Reading an antibody interface on a bacterial monooxygenase

A proline set in a helix, right after a loop leucine, is the landmark of this site on the antibiotic biosynthesis monooxygenase from Acidimicrobiaceae bacterium. The binder is an antibody Fv, numbered sequentially along each chain rather than by an antibody scheme. Every structure and outcome here is computed, and no affinity has been measured.

Target: MLIVAGTINVDPADVPLLRAAAALMMAATHQEPGNIEYVFSVSVADPGNVQIFEIWESADDLEKHFTLPHMATFQSTLKELTITGRALHRYEVASSEPM

Starting design: VH: QVQLQQSGAELVKPGASVKISCKASGVDLKKLILNWVKQRPGKGLEWIGQILLSEGATNYNGKFKGKATLTADKSSSTAYMQLSSLSSEDSAVYFCARIVDYESKDNDDYWGQGTSVTVSS VL: DIQMTQTTSSLSASLGDRVTISCRASQDISNYLNWYQQKPDGTVKLLIYYTNKLYSGVPSRFSGSGSGTDYSLTISNLEQEDIATYFCQQLKSYPFTFGGGTKLEIK

Initially, light-chain residues cover the target's Thr67, Leu68, Pro69 and Thr73. Heavy-chain CDR-H2 lies against the helix bearing Ala20, Ala23, Leu24 and Ala27, while CDR-H3 reaches the target's Gln31 to Pro33.

Trial 1. Light-chain Y32W, in CDR-L1, sharply reduces predicted binding. Tyr32 hydrogen-bonds to the target's Thr67 and rests against Leu68. Tryptophan is bulkier and lacks the hydroxyl, but no reliable binding arrangement emerges, so its contacts cannot be read. Tyrosine stays.

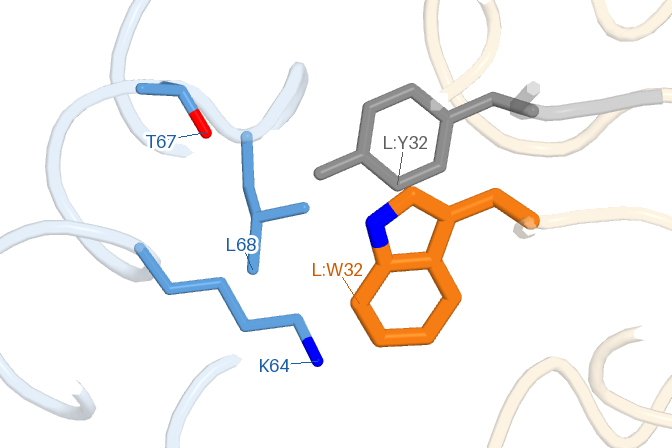
Light-chain Y32W, with the old side chain gray, the new one orange and the target's Lys64, Thr67 and Leu68 blue. These views use one predicted model apiece and draw its polar contacts as dashes; the description keeps to bonds found in a majority of the models.

Trial 2. With heavy-chain D101M, in CDR-H3, predicted binding is improved. Aspartate makes no lasting target contact, whereas methionine settles against the target's Pro69, whose nonpolar ring plausibly suits a greasy neighbor. Heavy-chain Ile33 and Tyr102 pick up the target's Ala28 and Pro33, and light-chain Lys92 bonds to the Thr67 backbone, though CDR-H3 loses some hold on Gln31. This becomes the best design so far.

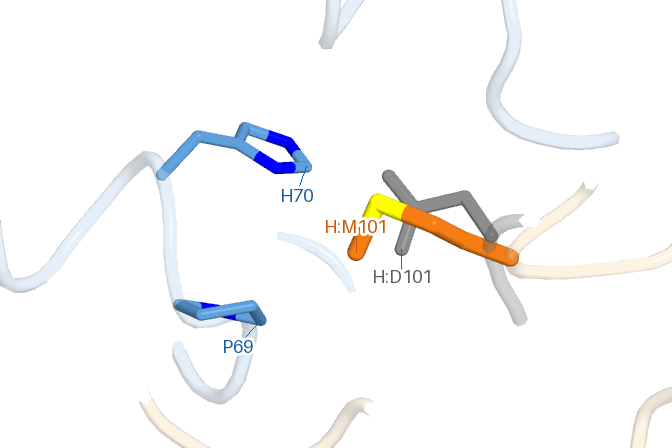
Heavy-chain D101M beside the target's Pro69 and His70.

Trial 3. Heavy-chain M101E reduces predicted binding. Glutamate has about methionine's reach, yet the contact with the target's Pro69 disappears, and packing gained elsewhere does not compensate. Since both acids fare worse than methionine, nonpolar character probably matters more than length. Met101 is kept.

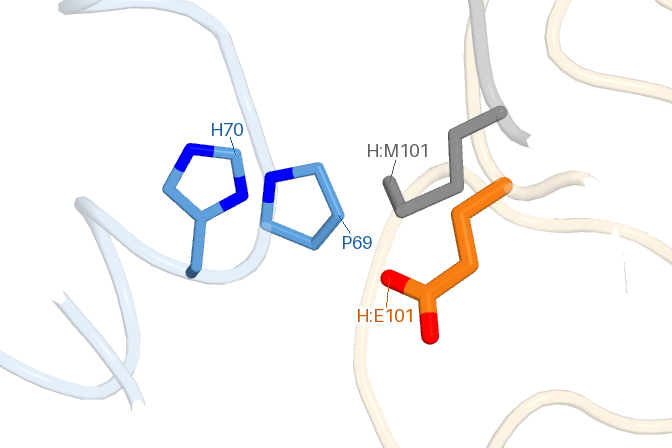
Heavy-chain M101E near the target's Pro69 and His70.

Trial 4. For light-chain Y32S, predicted binding is reduced. Serine keeps a hydroxyl but loses the ring that lies on the target's Leu68, and it finds no steady partner. Light-chain Lys92 also lets go of the Thr67 backbone. A hydroxyl alone seems insufficient, and tyrosine remains.

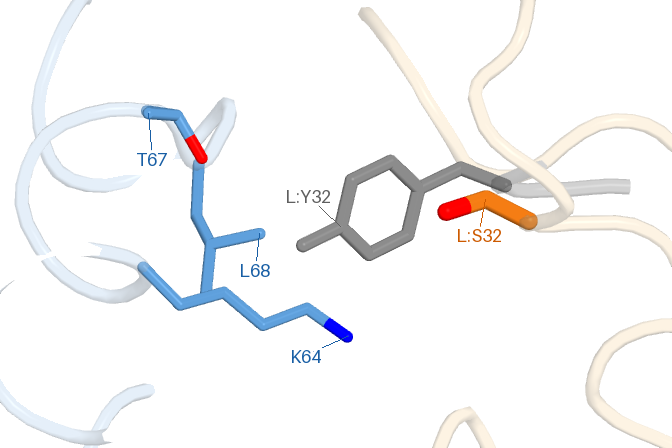
Light-chain Y32S with the target's Lys64, Thr67 and Leu68.

Trial 5. Heavy-chain E103Y, in CDR-H3, leaves predicted binding reduced. Glu103, initially paired with the target's Lys64, has no stable contact in the best design so far. Tyrosine meets the target's Gln31, Glu32 and Leu68 and hydrogen-bonds to His70. However, heavy-chain Tyr102 leaves Pro33 and light-chain Lys92 loses its bond to Thr67, so the new contacts may come at the expense of existing ones. Glutamate stays.

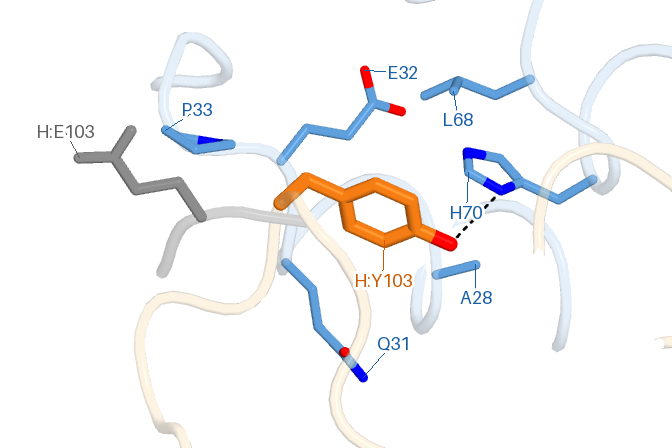
Heavy-chain E103Y among the target's Ala28, Gln31, Glu32, Pro33, Leu68 and His70.

Trial 6. Heavy-chain I33Y, in CDR-H1, brings a large reduction in predicted binding. Isoleucine fits against the target's Leu24, Ala27 and Ala28, a nonpolar helix face. With tyrosine the complex cannot be modelled with confidence, perhaps because the long ring has no room. Ile33 is retained.

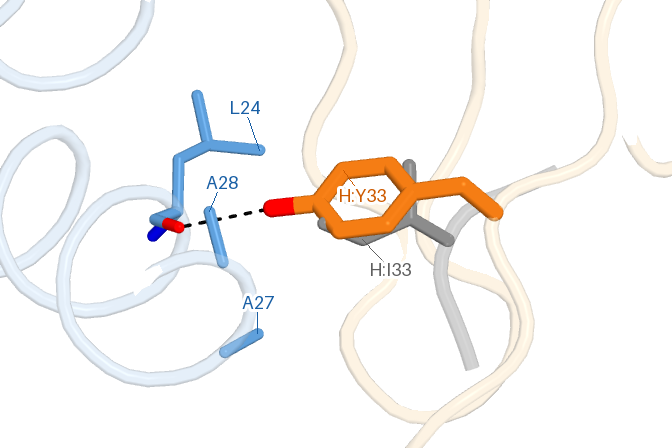
Heavy-chain I33Y facing the target's Leu24, Ala27 and Ala28.

Trial 7. After light-chain Y94H, in CDR-L3, predicted binding is improved. Tyrosine lies on the target's Pro69, while the smaller histidine sits against Thr73, possibly a better match for a polar ring. Heavy-chain Tyr102 trades Pro33 for Leu68 and a hydrogen bond to His70, and heavy-chain Ala57 gains Ala20. The Ala28 contact and the bond to the Thr67 backbone lapse. His94 joins Met101 in the best design so far.

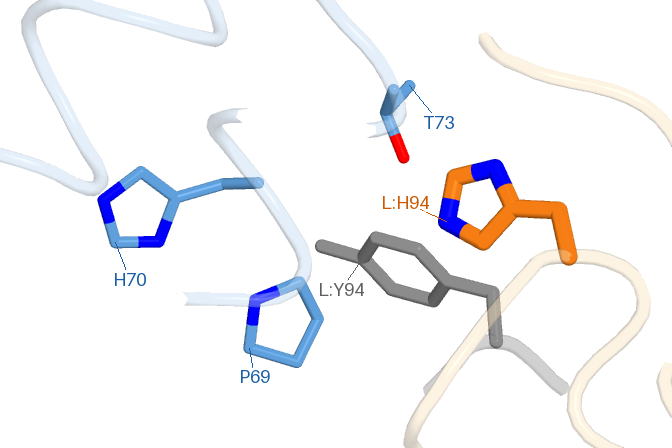
Light-chain Y94H by the target's Pro69, His70 and Thr73.

Trial 8. Light-chain Y32W, now on this background, reduces predicted binding. Tyrosine touches the target's Leu68 and Pro69, but tryptophan keeps only Leu68, and heavy-chain Tyr102 loses its bond to His70. With larger and smaller residues both doing worse, tyrosine looks like the best fit of those tried, and it stays.

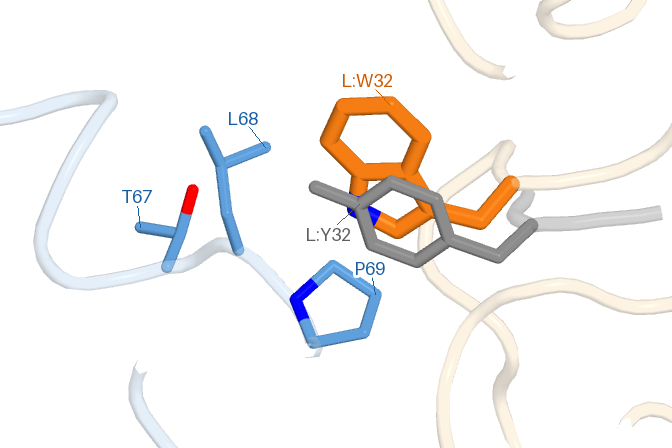
Light-chain Y32W against the target's Thr67, Leu68 and Pro69.

Trial 9. Light-chain S93G, in CDR-L3, leaves predicted binding essentially unchanged. Neither residue engages the target consistently, so removing the small side chain seems to cost little. The replacement is not carried forward.

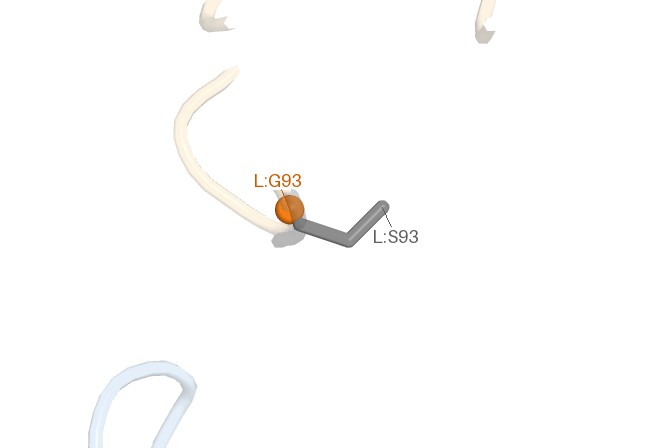
Light-chain S93G, with no target residue near enough to draw.

Trial 10. On making heavy-chain E103M, predicted binding is greatly reduced. Both residues merely graze the target's Pro33. Heavy-chain Lys105, however, loses its hold on the target's His30 and Gln31, while light-chain His94 and heavy-chain Ile33 gain contacts. Like tyrosine earlier, methionine removes a charge that may help organize CDR-H3. Glu103 remains.

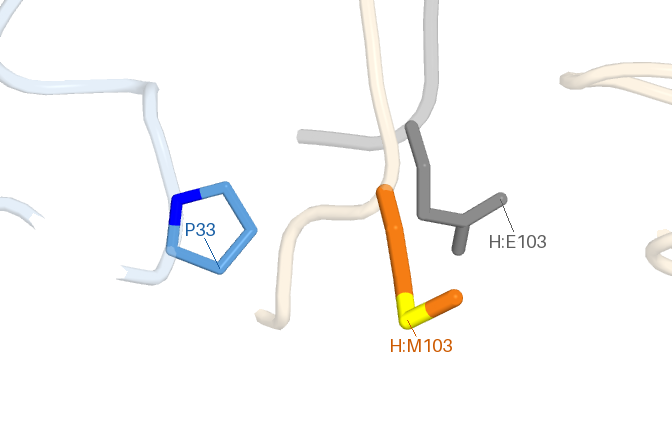
Heavy-chain E103M near the target's Pro33.

Trial 11. Heavy-chain L52D, in CDR-H2, reduces predicted binding by a wide margin. Leucine covers the target's Ala23, Leu24 and Ala27, which aspartate only brushes. These side chains offer a carboxylate nothing in return for shedding water, a likely source of the penalty. Heavy-chain Ser104 and Asp106 also release the target's Gln31. Leucine is kept.

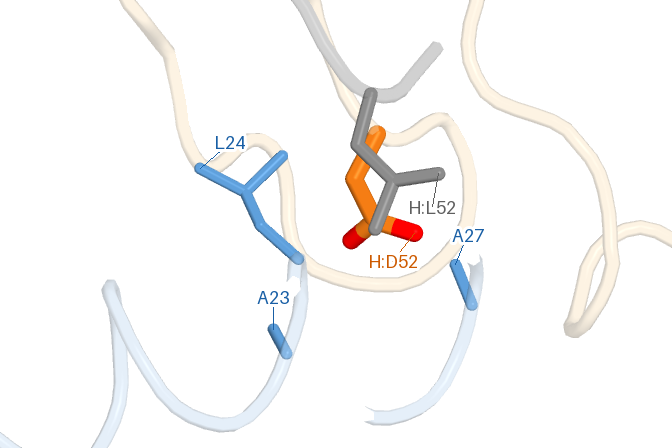
Heavy-chain L52D over the target's Ala23, Leu24 and Ala27.

Trial 12. With heavy-chain Y102N, in CDR-H3, predicted binding is reduced. Tyrosine spans the target's Leu68, Pro69 and His70, hydrogen-bonding to the last. Asparagine touches Pro33 instead, and heavy-chain Lys105 and Asp106 lose contacts around Gln31. Despite gains elsewhere, the small amide apparently cannot stand in for the broad ring. Tyr102 stays.

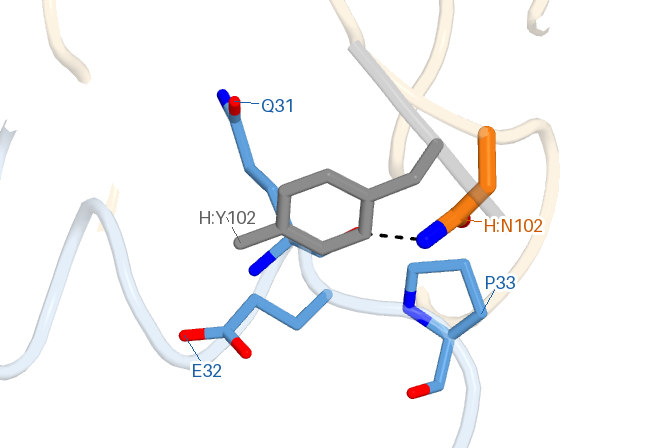
Heavy-chain Y102N with the target's Gln31, Glu32 and Pro33, the old binder superimposed on the new pose.

Trial 13. Heavy-chain A57T, in CDR-H2, strongly reduces predicted binding. Both residues sit against the target's Ala20 and Leu24, so the contacts do not explain the drop. Threonine's branch or hydroxyl may be awkward in a close nonpolar fit. Alanine is retained.

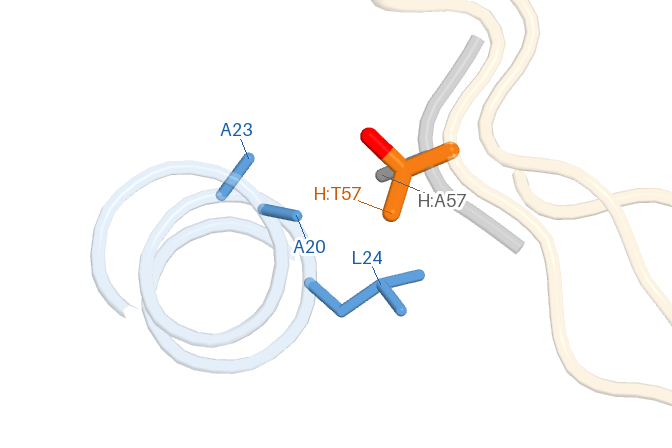
Heavy-chain A57T against the target's Ala20, Ala23 and Leu24.

Trial 14. For heavy-chain D106A, in CDR-H3, predicted binding is much reduced. Asp106 hydrogen-bonds through its backbone to the target's Gln31. Alanine loses that bond, and heavy-chain Ser104 leaves Gln31 too, although heavy-chain Lys31 gains the target's His30. Since alanine has the same backbone, the aspartate side chain may be shaping the loop. It stays.

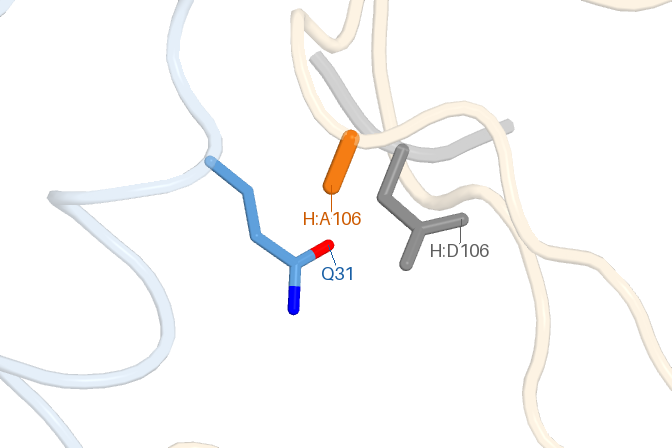
Heavy-chain D106A near the target's Gln31.

Trial 15. Heavy-chain D106S reduces predicted binding, though less than alanine does. The backbone bond to the target's Gln31 survives, so that bond cannot be the whole story. A polar side chain perhaps preserves some loop structure, with the carboxylate doing more. Asp106 is kept.

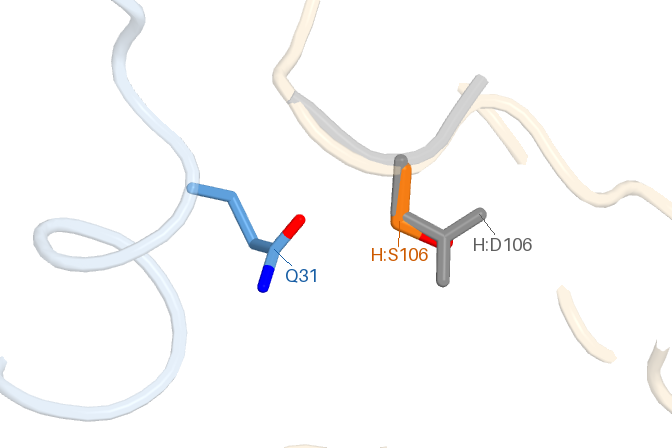
Heavy-chain D106S next to the target's Gln31.

Trial 16. Light-chain L91W, in CDR-L3, improves predicted binding. Leucine skims the target's Pro69, and tryptophan only skims Leu68 and Pro69. Heavy-chain Tyr102 gains the target's Gln31 and Glu32 but drops its His70 bond, and heavy-chain Ile33 regains Ala28. Heavy-chain Met101 leaves Pro69, and Lys105 loses a backbone bond to Gln31. The benefit may be indirect, with the large ring repositioning CDR-H3. Trp91 enters the best design so far.

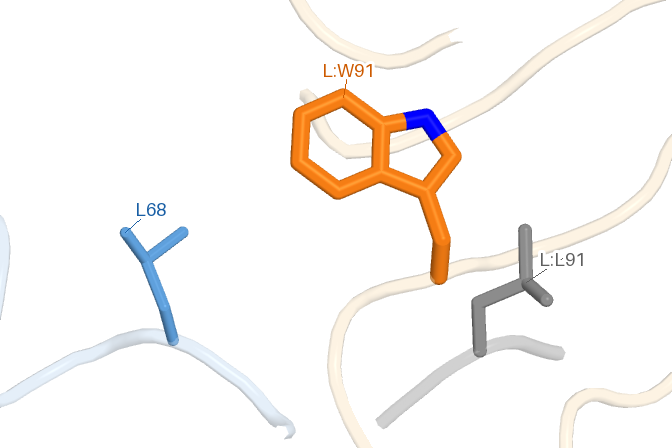
Light-chain L91W near the target's Leu68.

Trial 17. With light-chain K92W, in CDR-L3, predicted binding is heavily reduced. Lys92 hydrogen-bonds to the backbone of the target's Thr67, whereas tryptophan makes only glancing contact with Thr67 and Pro69. A polar link appears to be traded for bulk that packs poorly. Lysine stays.

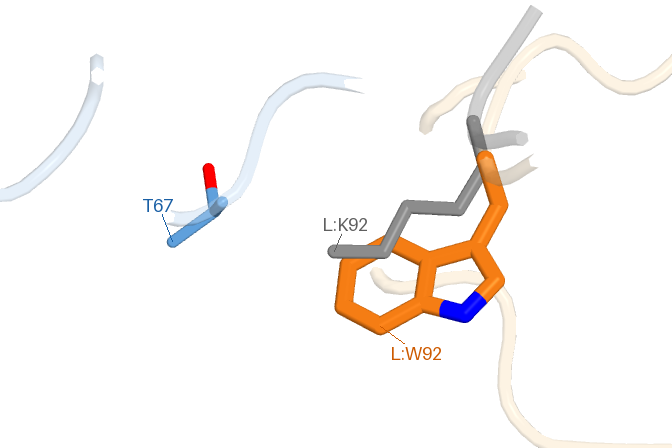
Light-chain K92W beside the target's Thr67.

The best design overall carries heavy-chain D101M and light-chain Y94H and L91W. Its predicted binding is greatly improved over the start, and its interface is modelled with confidence.

Final design: VH: QVQLQQSGAELVKPGASVKISCKASGVDLKKLILNWVKQRPGKGLEWIGQILLSEGATNYNGKFKGKATLTADKSSSTAYMQLSSLSSEDSAVYFCARIVMYESKDNDDYWGQGTSVTVSS VL: DIQMTQTTSSLSASLGDRVTISCRASQDISNYLNWYQQKPDGTVKLLIYYTNKLYSGVPSRFSGSGSGTDYSLTISNLEQEDIATYFCQQWKSHPFTFGGGTKLEIK

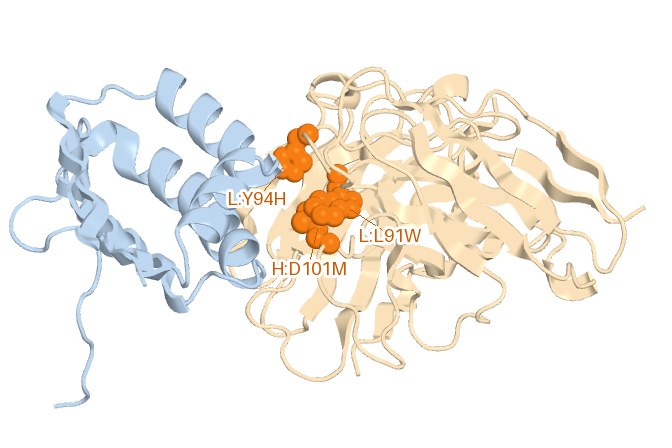
The whole final complex, with the target pale blue, the binder pale orange and side chains that differ from the start as orange spheres.

So what does this target want? On its helix face from Ala20 to Ala28, the predictions favor close-fitting aliphatic residues: heavy-chain Ile33, Leu52 and Ala57. Around its Leu68, they favor tyrosines at light-chain 32 and heavy-chain 102, the latter also reaching Gln31 to Pro33. The target's Thr67 and Thr73 suit hydrogen-bonding partners, namely light-chain Lys92 and His94, while light-chain Phe96, never varied, helps cover Pro69.

Behind those contacts, the predictions favor nonpolar heavy-chain Met101 and light-chain Trp91, along with acidic heavy-chain Glu103 and Asp106, though none has a firm target contact in the final model. They argue against acids at heavy-chain 52 or 101, extra bulk at heavy-chain 33 or 57, tryptophan at light-chain 32 or 92, and shrinking either of the tyrosines by Leu68.